# Fitting a minibinder to a DUF192 protein, swap by swap

The target is a DUF192 domain-containing protein from Bacillales, and the sequence used here may be just one domain of it.

Target sequence: MNSLIRTIPYSIELADSFFKRLRGLMFRKVELKEEGLWIIPCNSIHMCFMNFSIDAVFLSKEGRIVRMVEDLKPWRFVKPIKNAYSVIELPSGTIKRHDLKIGEIIKI

The binding site is rich in aromatic side chains. A helical part of the target supplies F18, F19, L22 and the positively charged R23. Its loops add M26 and F27, a stretch including I45, H46, C48 and F49, and another including W75, R76, F77 and K79.

The binder is a 76-residue miniprotein with this starting sequence: MKLSPASAAMFERAGGDLSPDEKYMALMVMSDFDPITPDDQREFLDEVDGALPSVKPPAMAPFFKAFVEFDRRRLQ

Structure prediction before any mutation:
């Protein structure tokens, strides 16, 4: 059975244009609250000009969690991840709060 | 964005104290984009310029400042 399927009850904005993918949450002053940004295609992340930490969840093309980074701080980055196709940027603490695990499939 | 050899040397000089990872991160921000309007690019440059005091480490600020000055001249 699909015990690996997860839904996060947050408002997730899709960033599917190149400008939206690069800009992400840069310059945003207010932390994410039960909301997030889903960046497609994307296999890396930078935190330049970010004003708050986030949780980053990298997904395969099939939507499977392949890497997670908790409390990713401003001015840090994650080098390209070979099997990642997209990333969801979520409020810091979301991974723990919802007990997300590598291998689970995220339905948005 | 593609940089001329002279512009690339200017950015390298401005960021000479940065680690390879910090240089890579700065270049990720300034990589080529799909076409955007000049007004969108100017807005982006204004936001970068305004956030220079927040850059970490502070040594990256000259790199972003040089980028803003270069790209503003390119746009007029």
């Amino acid at each position: 059975m699909n015990s690996l399927i997860r839904t996060i009850p947050y408002s997730i904005e899709l960033a599917d244009s190149f400008f939206k993918r690069l800009r992400g949450l840069m310059f945003r002053k207010v932390e994410l609250k039960e909301e997030g940004l889903w960046i497609i295609p994307c296999n890396s992340i930078h935190m330049c000009f970010m004003n708050f930490s986030i949780d980053a969840v990298f997904l395969s093309k099939e939507g499977r969690i392949v890497r997670m980074v908790e409390d990713l701080k401003p001015w840090r980055f994650v080098k390209p991840i070979k099997n990642a196709y997209s990333v969801i940027e979520l409020p810091s603490g979301t991974i723990k709060r919802h007990d997300l695990k590598i291998g689970e499939i995220i339905k948005i | 964005m593609k940089l001329s050899p002279a512009s690339a040397a200017m950015f390298e000089r401005a960021g000479g104290d940065l680690s390879p990872d910090e240089k890579y991160m700065a270049l990720m921000v300034m990589s080529d984009f799909d076409p955007i309007t000049p007004d969108d690019q100017r807005e982006f440059l204004d936001e970068v310029d305004g956030a220079l005091p927040s850059v970490k480490p502070p040594a990256m600020a000259p790199f972003f400042k040089a980028f803003v000055e270069f790209d503003r001249r390119r746009l007029q």

Each variant makes two swaps in the best design so far, which we call the template. Nothing here is measured: the structures and the outcomes all come from computation.

## 1. What does D21Y + D34E do?

Result: D21Y + D34E is predicted to weaken binding. In the template, D21 on binder helix 2 lies against target F77 and forms a salt bridge, a pairing of opposite charges, with target K79. Tyrosine removes that charge and adds bulk. Binder D34 only grazes target F18, so position 21 seems the likelier cause. The variant cannot be placed reliably on the target, which leaves its new contacts unknown.

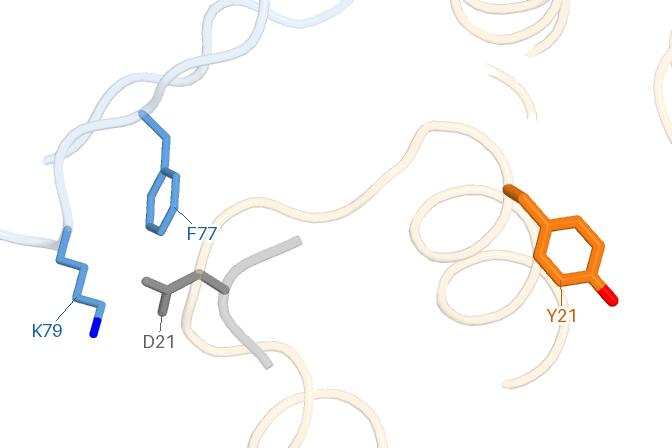
D21Y is overlaid on the template's pose near target F77 and K79, with the old side chain gray, the new one orange and target residues blue. Only one of the repeated predictions is pictured each time, with dashes for its possible hydrogen bonds; the text follows the consensus of the predictions, so the two can differ.

## 2. How does A51W + V55L fare?

Result: With A51W + V55L, predicted affinity falls. Binder A51 on helix 3 sits against target F27 and F49, while V55 in the following loop meets target F49 and W75. Both swaps add hydrophobic bulk, and no dependable binding geometry emerges. Crowding is a plausible reason, since tryptophan needs far more room than alanine's methyl group.

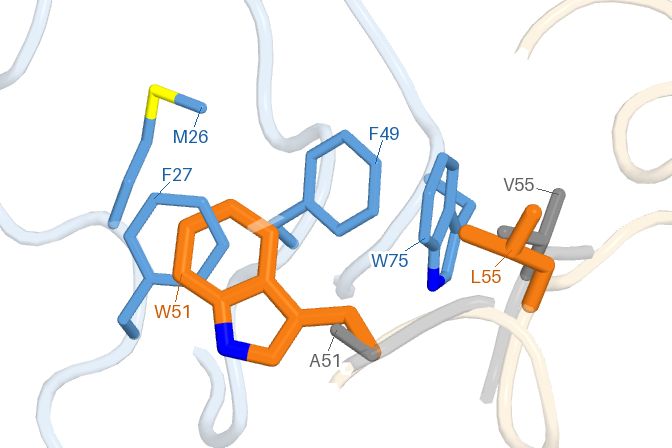
A51W + V55L is laid onto the template's pose beside target M26, F27, F49 and W75.

## 3. What happens with D34Y + E47R?

Result: D34Y + E47R is predicted to be harmless but brings no gain, so the template stays. Binder E47 on helix 3 pairs with target R23 and leans on target F27. Arginine loses the salt bridge but keeps the F27 contact, suggesting that this charge pair is dispensable here. Binder Y34 brushes target F18 as lightly as the aspartate does, and binder F44 gains a contact with target L22 that may offset any loss.

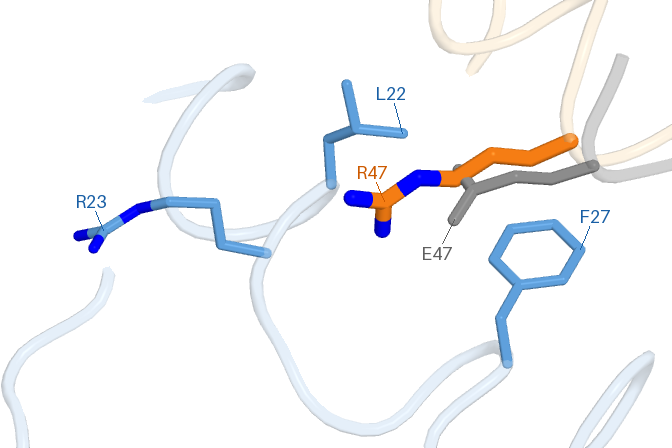
E47R is shown with target L22, R23 and F27.

## 4. Does Y24V + A51S change the picture?

Result: Y24V + A51S leaves predicted affinity about level, and neither swap is kept. On binder helix 2, the smaller V24 still reaches target F77. Binder S51 adds only a hydroxyl to alanine and retains its contacts with target F27 and F49. The preserved packing may explain why so little changes.

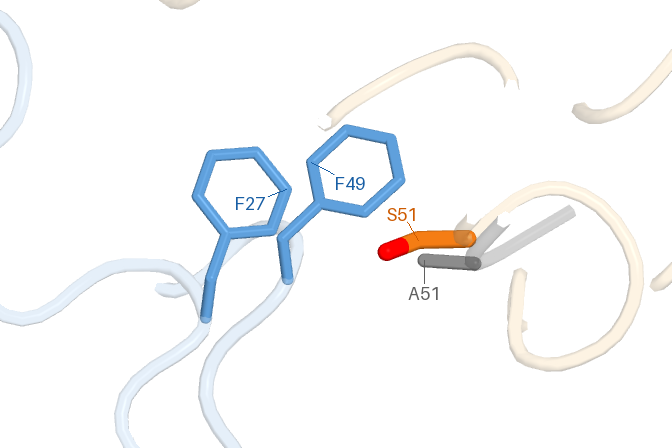
A51S appears beside target F27 and F49.

## 5. What comes of D21I + K56N?

Result: D21I + K56N is computed to be unfavorable. Isoleucine cannot reproduce the salt bridge from binder D21 to target K79. In the binder's loop, K56 rests against target W75, and asparagine has less hydrocarbon to lay along a ring. Either loss could matter, but the modelled complex is too uncertain to separate them.

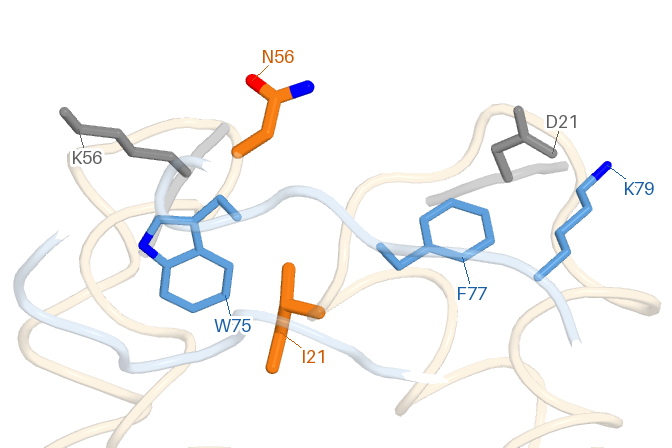
D21I + K56N is superimposed on the template's pose with target W75, F77 and K79.

## 6. Where does E47Y + S54A lead?

Result: The E47Y + S54A variant is predicted to bind more weakly, and its position on the target is unresolved. Tyrosine gives up binder E47's bridge to target R23, but so does the tolerated arginine of variant 3. A rigid ring may simply fit less well beside target F27. Binder S54 makes only a glancing contact with target W75, though its hydroxyl could help shape the end of helix 3.

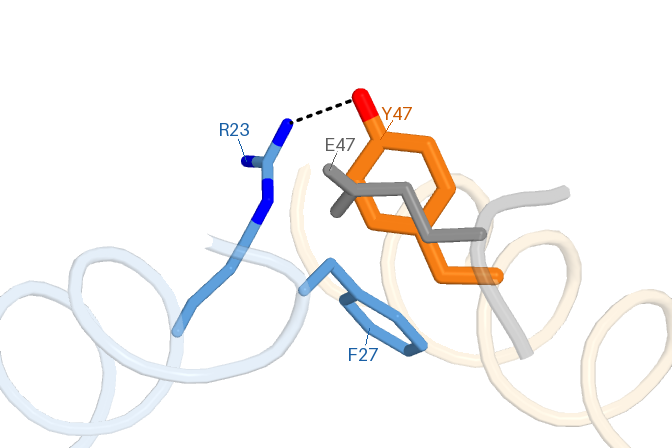
E47Y is drawn with target R23 and F27.

## 7. What is the effect of M25N + E47F?

Result: M25N + E47F is predicted to be harmful. Binder M25 on helix 2 nestles among target C48, W75, R76 and F77. A long, flexible, nonpolar side chain suits such a spot, and the short, polar asparagine probably fills it poorly. Phenylalanine also replaces binder E47's charge with a ring, so the blame may be shared. No trustworthy arrangement is found for this variant.

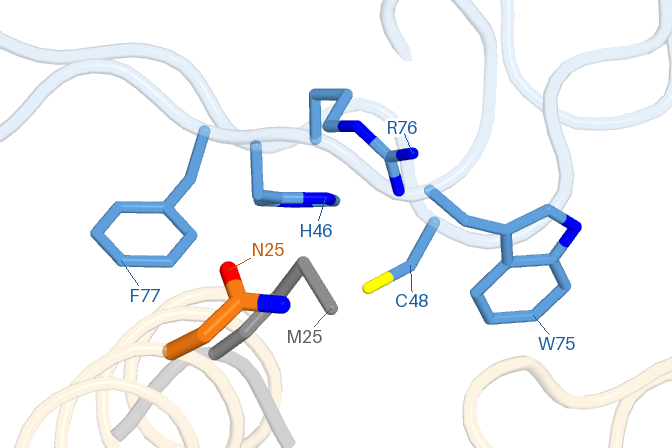
M25N is shown among target H46, C48, W75, R76 and F77.

## 8. How does the binder respond to M28V + F64Q?

Result: Predicted affinity falls with M28V + F64Q. Binder M28 on helix 2 reaches target I45, H46 and F77, while F64 on helix 4 meets the rings of target F49 and W75. Valine shortens the first side chain, and glutamine makes the second polar. Lost hydrophobic packing is a reasonable inference, although the new contacts cannot be read with confidence.

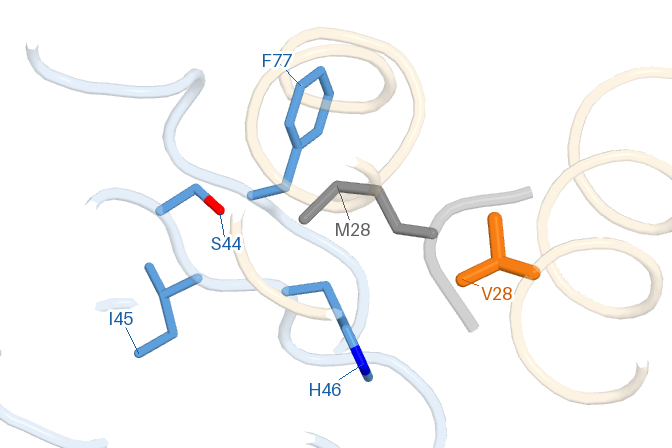
M28V is placed on the template's pose near target S44, I45, H46 and F77.

## 9. What about D21V + E47D?

Result: D21V + E47D is predicted to weaken binding, with no settled placement on the target. Valine removes the binder's charge opposite target K79. Aspartate keeps the charge opposite target R23 but is one carbon shorter than glutamate, so it may struggle to reach both R23 and F27. Conserving a charge does not necessarily conserve a fit.

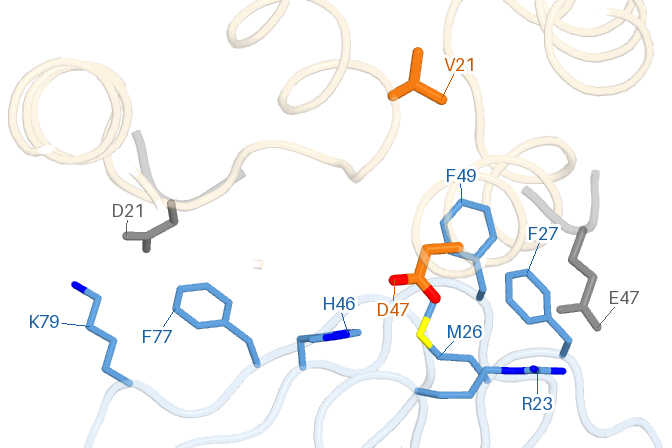
D21V + E47D is overlaid on the template's pose, with target residues including R23, F27, F77 and K79.

## 10. How does V29N + D34E turn out?

Result: V29N + D34E is computed to be unfavorable. Binder V29 on helix 2 presses against target H46 and C48. Asparagine is similar in size, but its amide is costly to bury without hydrogen-bond partners. That explanation is tentative: the variant's geometry is unclear, and D34E, near target F18, also appears in variant 1 and could carry a cost of its own.

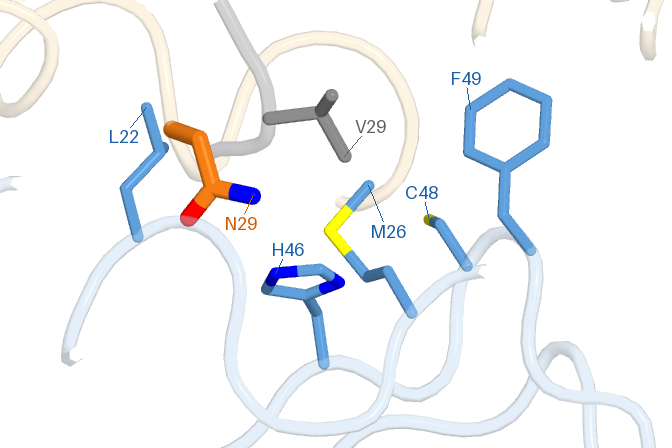
V29N is pictured with target L22, M26, H46, C48 and F49.

## 11. What follows from E47H + V48M?

Result: E47H + V48M is computed to be roughly neutral, so the template is unchanged. Like arginine, histidine at binder position 47 keeps touching target F27 without bridging to R23. Next door on helix 3, binder M48 retains valine's contact with target F49 and extends to F27. The two effects may cancel, or both may be small.

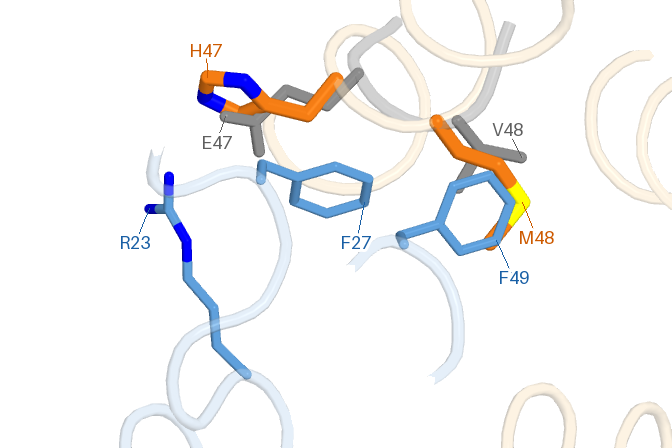
E47H + V48M appears with target R23, F27 and F49.

## 12. What does D21P + F44Y bring?

Result: D21P + F44Y is predicted to be harmful. Proline removes the charge that pairs with target K79 and constrains the backbone of binder helix 2. On helix 3, binder F44 lies against target M26 and F27, nonpolar neighbors that may not accommodate tyrosine's hydroxyl. Without a reliable model of the complex, either swap remains a suspect.

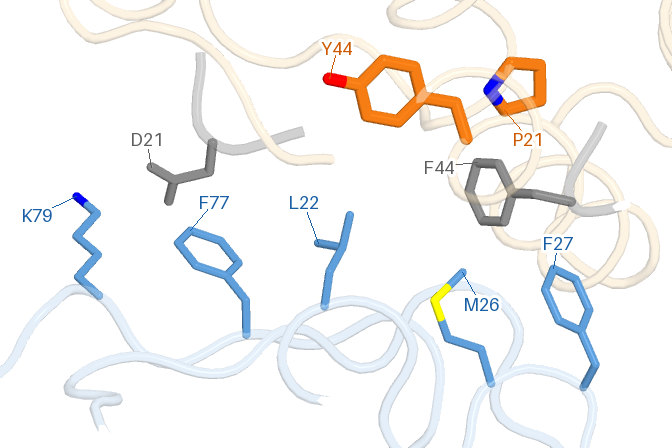
D21P + F44Y is laid onto the template's pose with target L22, M26, F27, F77 and K79.

## 13. How does E47L + A51G compare?

Result: With E47L + A51G, predicted affinity falls sharply, and no convincing bound arrangement emerges. Both binder positions touch target F27 in the template. Leucine cannot pair with target R23, while glycine deletes the methyl group that meets target F27 and F49. Glycine also tends to destabilize helices, so a loosened helix 3 could contribute to the size of the drop.

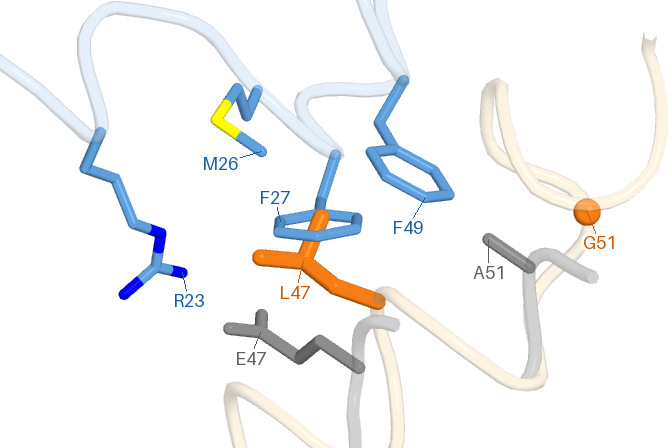
E47L + A51G is superimposed on the template's pose beside target R23, M26, F27 and F49.

## 14. What happens with M28I + F64V?

Result: The M28I + F64V variant is predicted to bind more weakly. Both replacements are hydrophobic, but they are shorter and branch close to the backbone, which helices tend to disfavor. Binder I28 may fit target I45, H46 and F77 less well, and binder V64 may fall short of target F49 and W75. The new contacts are uncertain, but together with variant 8 this suggests that shape matters at one or both positions.

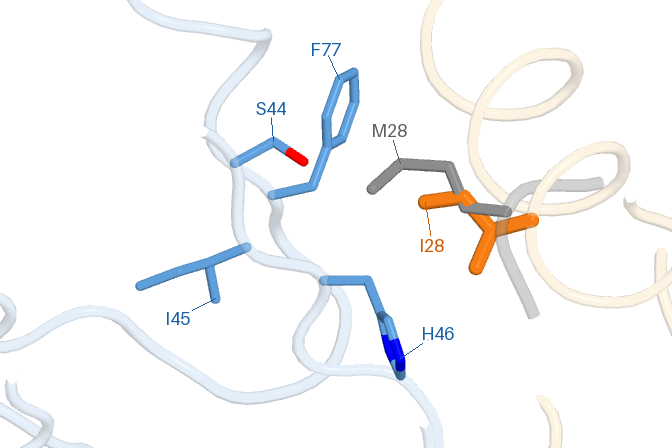
M28I is shown near target S44, I45, H46 and F77.

## 15. How does D40E + P57M fare?

Result: D40E + P57M is predicted to strengthen binding greatly, and this variant becomes the template. Neither original residue has a consistent contact with the target. On binder helix 3, the longer E40 now lies against target F19, presumably using its extra methylene group. In the binder's loop, M57 reaches target W75, a good partner for methionine's flexible, sulfur-containing chain.

Other contacts shift too. Binder P35 now meets target F18, binder E43 meets target F19, and binder F44 meets target L22, while binder K56 leaves target W75. Broader coverage of the target's helix may explain much of the gain, but neither swap can take sole credit.

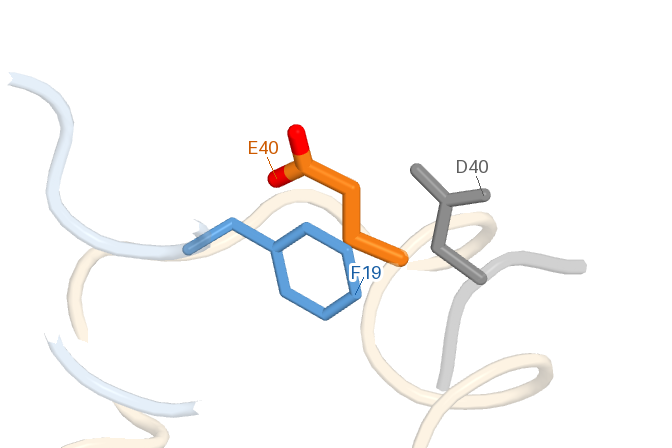
D40E is drawn beside target F19.

## 16. What does P35R + P58K do?

Result: With P35R + P58K, predicted affinity rises substantially over the new template, and both swaps are kept. At the end of binder helix 2, R35 rests on target F18, as the proline does. Binder loop position 58 has no lasting target contact before or after. The visible gain is elsewhere, in a salt bridge from binder E43 to target R23. Replacing the prolines may let the backbone settle differently, but the contacts alone do not fully explain so large a change.

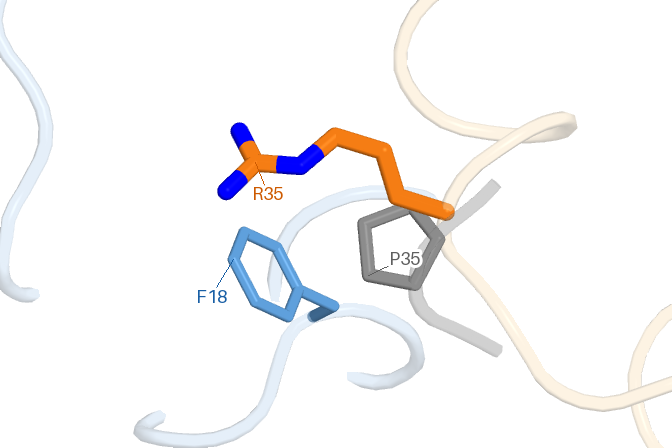
P35R is shown next to target F18.

## The final design

The best design is variant 16, which carries P35R + D40E + P57M + P58K. It is predicted to bind far more tightly than the starting design, and its interface is modelled with confidence.

Final sequence: MKLSPASAAMFERAGGDLSPDEKYMALMVMSDFDRITPDEQREFLDEVDGALPSVKMKAMAPFFKAFVEFDRRRLQ

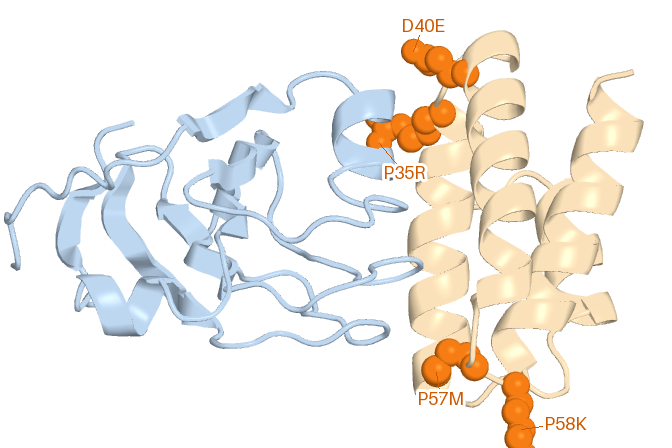
The whole final complex shows the target in pale blue and the binder in pale orange, with side chains that differ from the start as orange spheres.

## What this target wants from a binder

The predictions favor a broad hydrophobic face fitted to the target's rings. Binder M25, M28 and V29 cover the region around target H46, C48 and F77. Binder F44, V48 and A51 cover target F27 and its neighbors, while binder V55, M57, M60 and F64 gather around target W75. Along the target's helix, long charged side chains are favored beside binder I36: R35 on target F18, E40 and E43 on target F19, and E43 and E47 paired with target R23.

Because every swap comes with a partner, rules for single positions are inferences. Binder position 51 appears to suit alanine or serine, and position 24 tolerates valine. Position 47 accepts arginine or histidine, whereas variants with tyrosine, phenylalanine, leucine or aspartate there are computed to be unfavorable. Binder D21 looks worth keeping, since every variant replacing it loses predicted affinity, although its bridge to target K79 is absent from the final model and may not be the reason.

The predictions argue against shortening binder M25, M28 or F64, adding polar groups at positions 29 or 44, and putting glycine or tryptophan at 51. They favor preserving that central packing while extending the binder's reach toward target F18, F19 and W75.